# A nanobody against Caenorhabditis ornithine decarboxylase antizyme

The surface this nanobody covered on Caenorhabditis ornithine decarboxylase antizyme centred on an exposed strand. The target's N-terminal region lay to one side, and a loop bearing phenylalanine, proline and lysine to the other.

Target sequence: MPNETRAIVSAVSPNWQVGAINEKTLALMVPHDQPVLGISKKNFVDLLEFAEDKLEMERVLAIFEKSRINPTEGFPRTLRYVGFRPYAIDEHPASFPADKYFIMSYKV

Starting nanobody: QVQLQESGGGLVQAGGSLRLSCAASGSSIEDDTVGWYRQAPGKQREFVAISLFEYTEYAGSVKGRFTISRDNAKNTVYLQMNSLEPEDTAVYYCNVQTLRGDYWGQGTQVTVSA

Structure prediction before any mutation:
């Protein structure tokens, strides 16, 4: 993972992990208890623009532990207003099966 | 660019254990999706195990017997194979999927005798 990519994700939140699913799909591991007001909206938008323009990603995933998240409120709801949508369960990466993980996807 | 080298294969009797290693060079793989696949003679390559960070999944036929792990300090991926069966006989391939591309090792032979 390039140092610049880690720095941009860390500027959004130091508690998020960033990983590669493949060459077209970036994964963000988001804590289940991520506060709605706990991140800079500007820094998050900058991350999405960086993923599109510099990394040439097709998709960014926000990945949550399913048993500990309510997808209709809190941070997942905030992600819908940014343009994230629930990811189809049959498209989940193999590392993140739909019985254990809730995933939201942003198509860049 | 990532280069991958598998080792640790060999001949083992049924019920035995082996630990496969996959050493990566060129760049760090700690934030990349890594996996193990296998190909028996005359068959297609099949999924065995996959991991990103602590998140892992296994093929149903190996679940409970095989464990994928990493040592990021050594830039190395492992497959611990326990309770081996003759049906596990195959060439085992390491795979790393990065933001820059999809990389494969040359494979290591595992042969399980009855």
């Amino acid at each position: 993972m390039p140092n610049e990519t880690r720095a941009i994700v860390s500027a959004v939140s130091p508690n998020w992990q960033v990983g590669a699913i493949n060459e077209k799909t970036l994964a963000l591991m988001v804590p289940h208890d991520q506060p709605v007001l706990g991140i800079s909206k500007k820094n998050f938008v900058d991350l999405l623009e960086f993923a599109e323009d510099k990394l040439e990603m097709e998709r960014v995933l926000a990945i949550f532990e399913k048993s500990r998240i309510n997808p209709t409120e809190g941070f997942p709801r905030t992600l819908r207003y940014v343009g994230f949508r629930p990811y189809a369960i049959d498209e989940h990466p193999a590392s993140f099966p739909a019985d254990k993980y809730f995933i939201m996807s942003y198509k860049v | 660019q990532v280069q991958l080298q598998e080792s640790g294969g060999g001949l083992v009797q049924a019920g035995g254990s082996l630990r496969l290693s996959c050493a990566a060079s060129g760049s760090s793989i700690e934030d990349d999706t890594v996996g193990w696949y296998r190909q028996a003679p005359g068959k297609q390559r099949e999924f065995v195990a996959i991991s990103l960070f602590e998140y892992t999944e296994y093929a149903g036929s190996v679940k409970g017997r095989f464990t994928i792990s990493r040592d990021n300090a050594k830039n190395t991926v492992y497959l611990q194979m326990n309770s081996l069966e003759p049906e596990d006989t195959a060439v085992y391939y390491c795979n790393v999927q990065t933001l820059r591309g999809d990389y494969w090792g040359q494979g290591t032979q595992v042969t399980v005798s009855a």

All structures and binding effects here, however plausible, were computed rather than measured. Numbering is sequential along each chain, not by an antibody scheme. Each round changed the baseline, the best design up to that point.

## CDR2 and the target's strands

Round 1 combined F53L and E57L. Binder Phe53 had rested on target Gln17, Val18, Gly19 and Met29, while binder Glu57 touched target Ala94 and Pro97 and formed a salt bridge with Lys100. The pair made the binder far less sticky in the prediction. No reliable pose emerged, and the loss could not be divided between the missing ring and the missing charge.

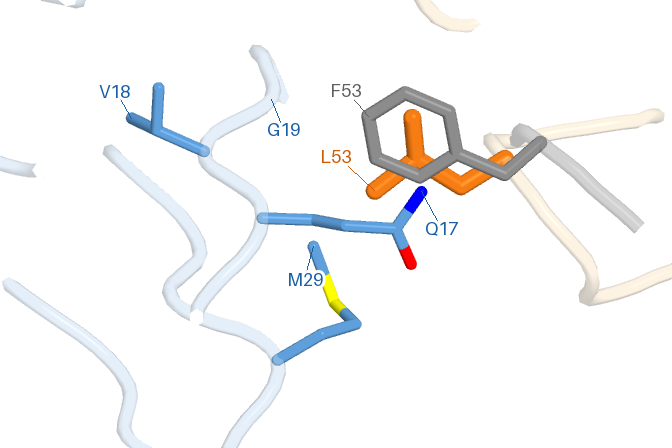
F53L laid onto the earlier pose near target Gln17, Val18, Gly19 and Met29, with the old side chain gray, the new one orange and target residues blue. The close-ups each come from a single predicted structure, whose polar contacts are dashed; only those that persist from model to model count as bonds in the text.

Round 2 tried F53H alone, against the same strand residues. This variant's predicted binding was far weaker than the baseline's, and its placement was uncertain. Histidine retained a ring, but probably one too small and polar for the patch.

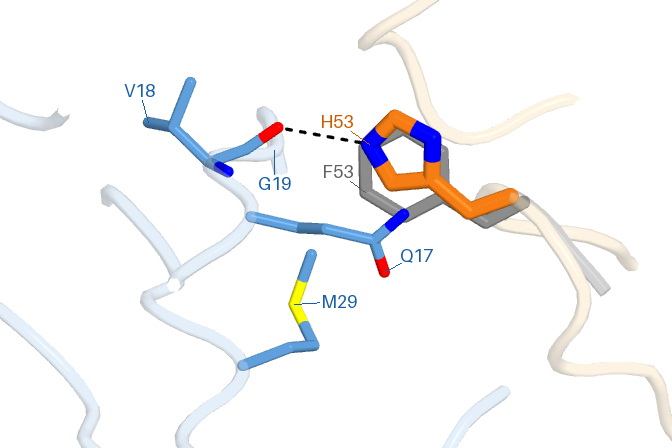
F53H beside target Gln17, Val18, Gly19 and Met29.

Round 3 made E54N, where the binder's glutamate had only grazed target Gln17. The modelled complex suggested tighter binding, and the change joined the baseline. Asn54 had no lasting target contact, though binder Glu57 gained one with Ser95. Shedding an unpaired charge may have helped, but the contacts offered no clear explanation.

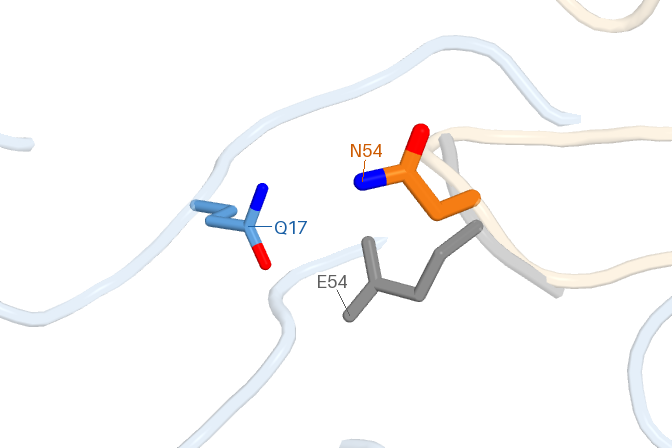
E54N near target Gln17.

## CDR1 and the target's N-terminal region

Round 4 introduced D31L. Binder Asp31 had touched target Met1, paired with Arg6 and made a backbone hydrogen bond to Ala20. Predicted binding was judged far worse, with no dependable pose. Leucine could not form the salt bridge, whose loss plausibly unsettled the loop.

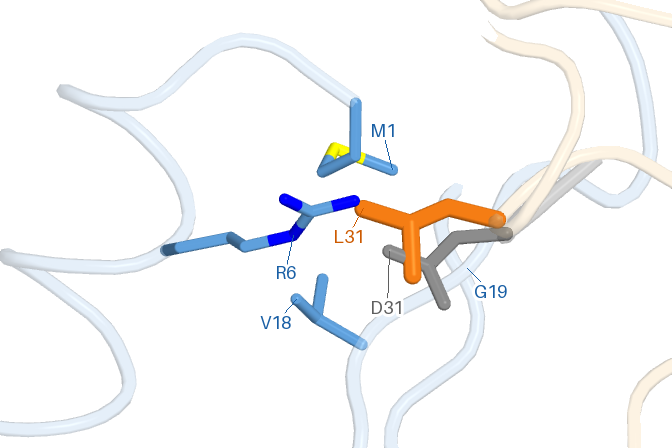
D31L laid onto the earlier pose near target Met1, Arg6, Val18 and Gly19.

Round 5 made D32Q, at a binder aspartate that brushed target Ala20. The change left predicted affinity about the same and was not kept. Gln32 only skimmed target Met1 and Ala20, suggesting a peripheral position. Contacts from binder Asp31 to Met1 and binder Leu99 to Leu26 lapsed without evident cost.

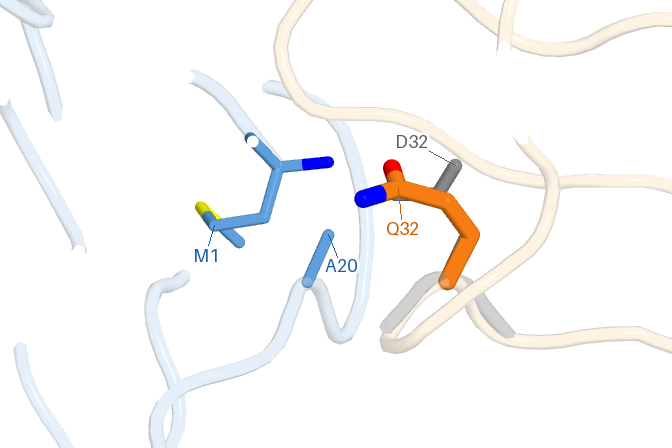
D32Q near target Met1 and Ala20.

## CDR3 beside target Asn22

Round 6 tried Q97K, where the binder's glutamine lay against target Asn22. Following the change, predicted binding was greatly enhanced, and Lys97 was carried forward. It still touched Asn22. Elsewhere, binder Ile50 gained contact with target Ser95 and binder Glu57 packed against target Lys100, although binder Lys63 also approached that like charge. The lysine may have improved the overall seating or charge balance, but no new salt bridge explained the gain.

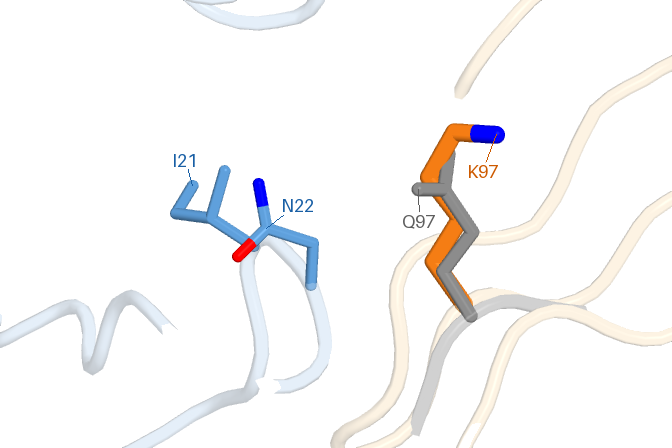
Q97K beside target Ile21 and Asn22.

## CDR2 around target Phe96

Round 7 combined E57A and R100K. Binder Glu57 had contacted target Ser95 and Pro97 and held the salt bridge to target Lys100; binder Arg100 barely reached target Glu23. Together the changes made the modelled binder less sticky. Ala57 merely brushed target Ala94 and Ser95, while the new lysine stayed at the fringe of Glu23. The lost bridge and packing were the likelier cause, though neither change was isolated.

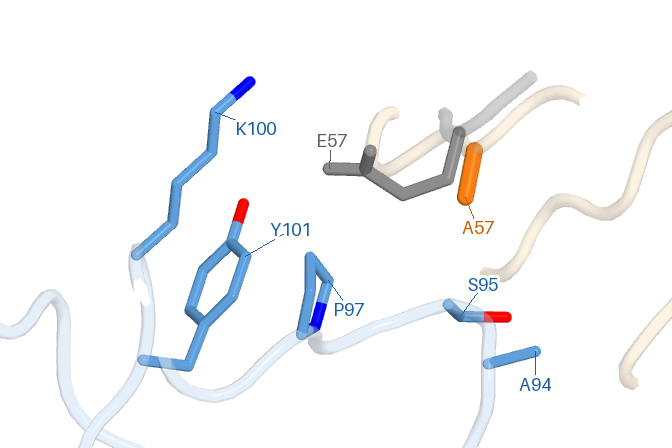
E57A near target Ala94, Ser95, Pro97, Lys100 and Tyr101.

Round 8 made Y55F, removing the hydroxyl from a binder tyrosine set against target Met29, Phe96 and Tyr101. This variant was predicted to bind far more weakly than the baseline. Phe55 kept both aromatic neighbours but lost Met29, and binder Glu57 stopped packing against target Lys100. A polar tip may have mattered here, although no hydrogen bond from the hydroxyl had been identified.

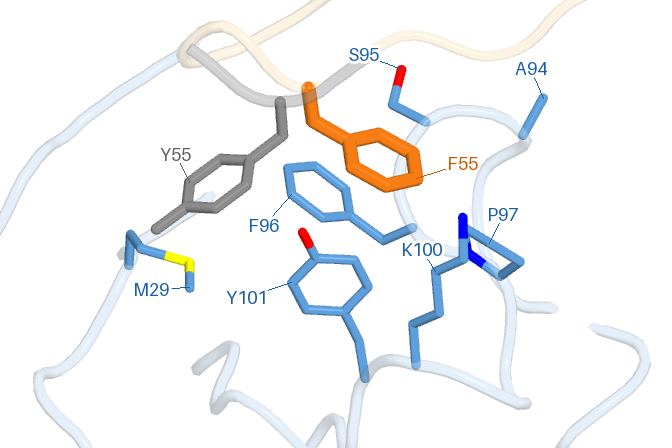
Y55F among target Met29, Phe96, Tyr101 and nearby loop residues.

Round 9 replaced the same tyrosine with a larger ring through Y55W. The model suggested much looser binding and gave no trustworthy pose. Tryptophan was perhaps too bulky for the space beside target Met29, Phe96 and Tyr101.

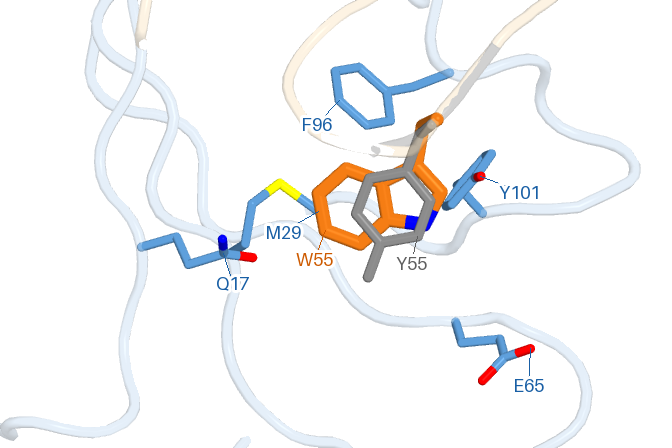
Y55W near target Gln17, Met29, Glu65, Phe96 and Tyr101.

Round 10 introduced I50K, where the binder's isoleucine rested on target Ala94 and Ser95. Against the baseline, predicted binding was judged far worse. Lys50 retained only Ala94, and binder Glu57 shifted onto that residue, giving up its packing with target Ser95, Pro97 and Lys100. A long, charged side chain seemingly disturbed the close fit along this loop.

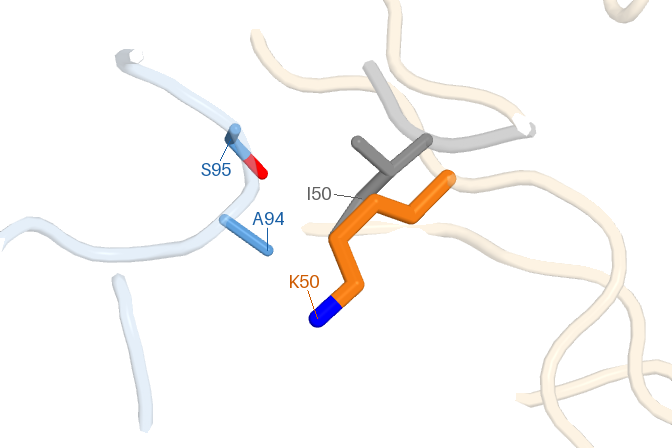
I50K beside target Ala94 and Ser95.

Round 11 tried F53M. Binder Phe53 by then covered target Phe96 as well as Gln17, Val18, Gly19 and Met29. Introducing methionine sharply decreased predicted affinity. Met53 kept those contacts except Gly19, which binder Leu52 picked up. Hydrophobicity alone appeared insufficient: a glycine leaves a flat opening on a strand, which a broad ring can cover better than a flexible chain.

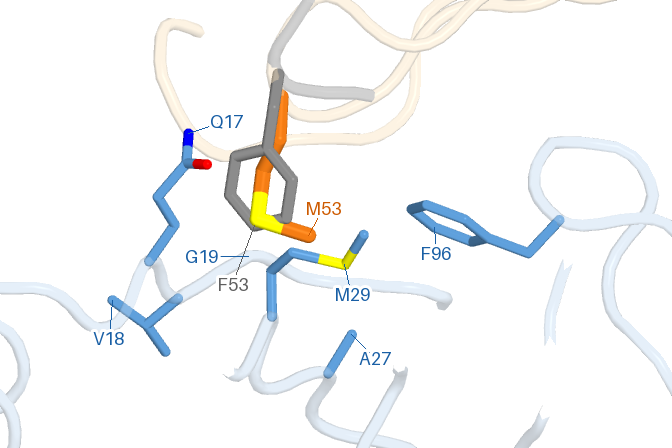
F53M among target Gln17, Val18, Gly19, Ala27, Met29 and Phe96.

## The rim near target Met1 and Glu23

Round 12 paired S28G with R100K. Binder Ser28 had grazed target Met1, and binder Arg100 had grazed target Glu23. Following both changes, predicted binding was essentially unaltered, and the baseline stood. Gly28 made no persistent contact, and the lysine remained marginal to Glu23. This tolerance fitted the view that E57A had caused the loss in round 7.

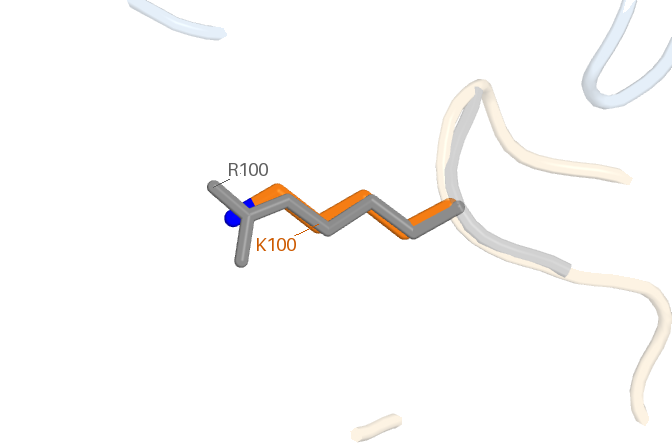
R100K, with no target residue close enough to be drawn.

Round 13 made R100G, removing the binder side chain that skimmed target Glu23. The change rendered the binder less sticky in the prediction. Gly100 had no steady contact with the target. Since lysine had seemed acceptable, the cost may have come from losing a positive charge near Glu23 or from making CDR3 more flexible.

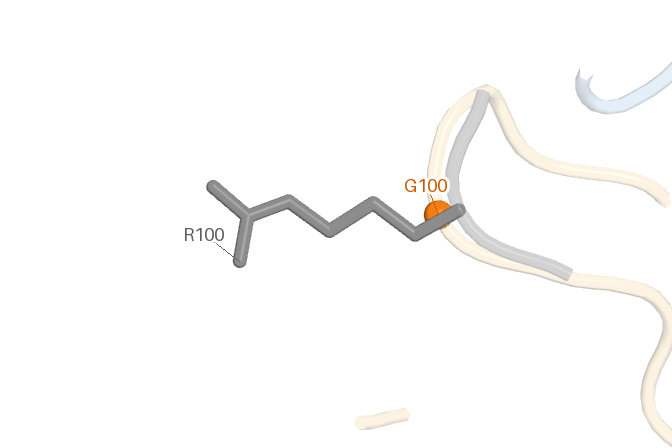
R100G, with no target residue near enough to appear.

## The two flanks of the site

Round 14 combined Y55K and L99Y. Binder Tyr55 had lain against target Met29, Phe96 and Tyr101, and binder Leu99 against target Met1, Ala20, Leu26, Leu55 and Met57. This variant's predicted binding was stronger than the baseline's, so both changes were kept.

Binder Lys55 formed a salt bridge with target Glu65 and still touched Phe96, while binder Tyr99 settled on target Met1, Pro2 and Leu55. Binder Glu30, Leu52 and Phe53 gained packing with target Arg6, Gly19 and Ala27, respectively. Lysine, like tyrosine, ends in a polar group, which may suit position 55 better than phenylalanine or the bulky tryptophan. Neither change was tested alone, so the credit belonged to the pair.

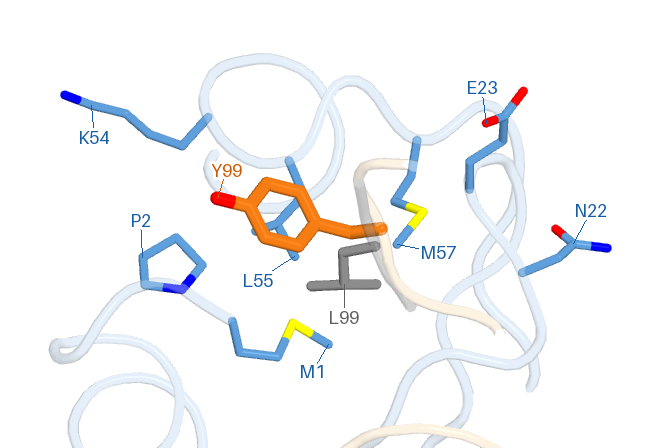
L99Y among target Met1, Pro2, Asn22, Glu23, Lys54, Leu55 and Met57.

## The central strand

Round 15 introduced T33N. Binder Thr33 had made two hydrogen bonds to the backbone of target Ala20, one from its own backbone. The modelled complex suggested far looser binding. Asn33 bonded instead to target Ser95 and the backbone of Ile21, while binder Glu30, Asp31 and Leu52 lost packing with target Arg6, Met1 and Gly19. The new bonds probably could not replace the alignment that threonine had maintained along the strand.

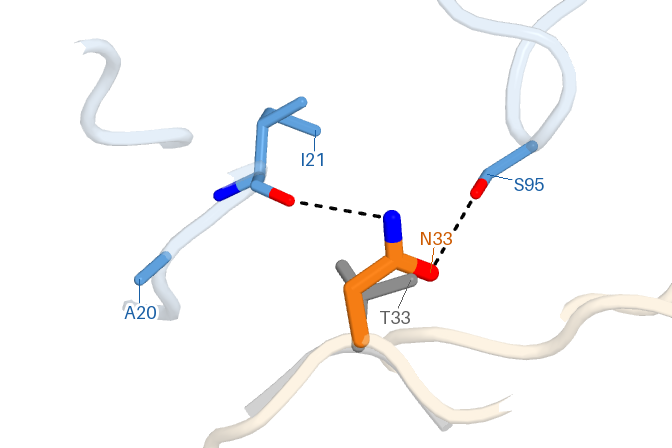
T33N near target Ala20, Ile21 and Ser95.

Round 16 combined F53Q and G101R. Binder Phe53 had spanned target Gln17, Val18, Gly19, Ala27, Met29 and Phe96, whereas binder Gly101 scarcely touched target Glu23. Predicted binding was judged far worse, and no convincing pose was found. Losing the ring fitted the earlier results at position 53, though the arginine could also have contributed.

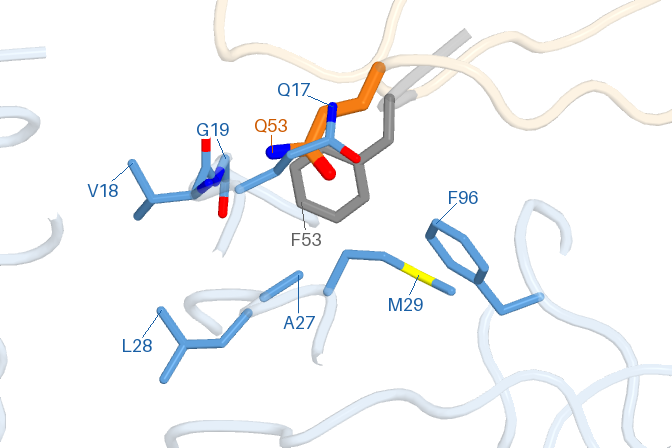
F53Q laid onto the earlier pose near target Gln17, Val18, Gly19, Ala27, Leu28, Met29 and Phe96.

## What the target wants from a binder

The best design came from round 14 and carried E54N, Y55K, Q97K and L99Y. It was predicted to bind far better than the starting nanobody, with a confidently modelled interface.

Final nanobody: QVQLQESGGGLVQAGGSLRLSCAASGSSIEDDTVGWYRQAPGKQREFVAISLFNKTEYAGSVKGRFTISRDNAKNTVYLQMNSLEPEDTAVYYCNVKTYRGDYWGQGTQVTVSA

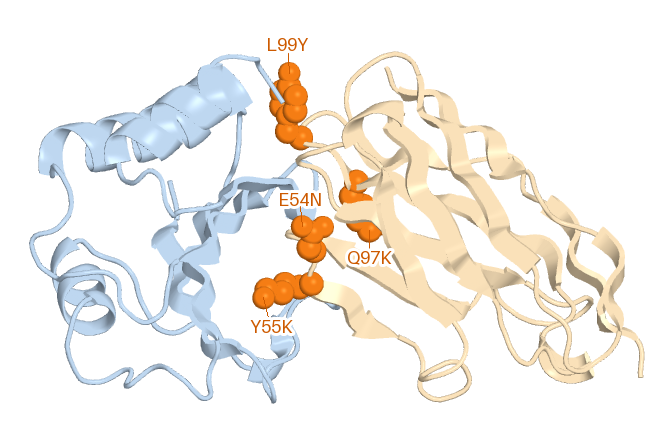
The whole final complex, with the target pale blue, the binder pale orange and side chains that differ from the start as orange spheres.

At the centre, the predictions favored binder Phe53 lying across the strands around target Gly19 and Met29, with hydrophobic Ile50 and Leu52 against the Ala94 to Phe96 loop. Binder Asp31 and Thr33 held the backbone of target Ala20, and binder Thr98 that of Glu23.

Around this core they favored matched charges: acids at binder positions 30 and 31 facing target Arg6, and at 57 facing target Lys100. Binder Lys55, reaching target Glu65, was favored together with Tyr99 over target Met1, Pro2 and Leu55. Neutral asparagine was preferred to glutamate at binder position 54, and lysine to glutamine at 97, for less certain reasons. Binder positions 28 and 32 appeared tolerant, and 100 seemed to accept arginine or lysine.

The predictions argued against replacing the binder's Phe53 ring or Thr33, removing the acids at 31 or 57, and placing lysine at 50, phenylalanine or tryptophan at 55, or glycine at 100.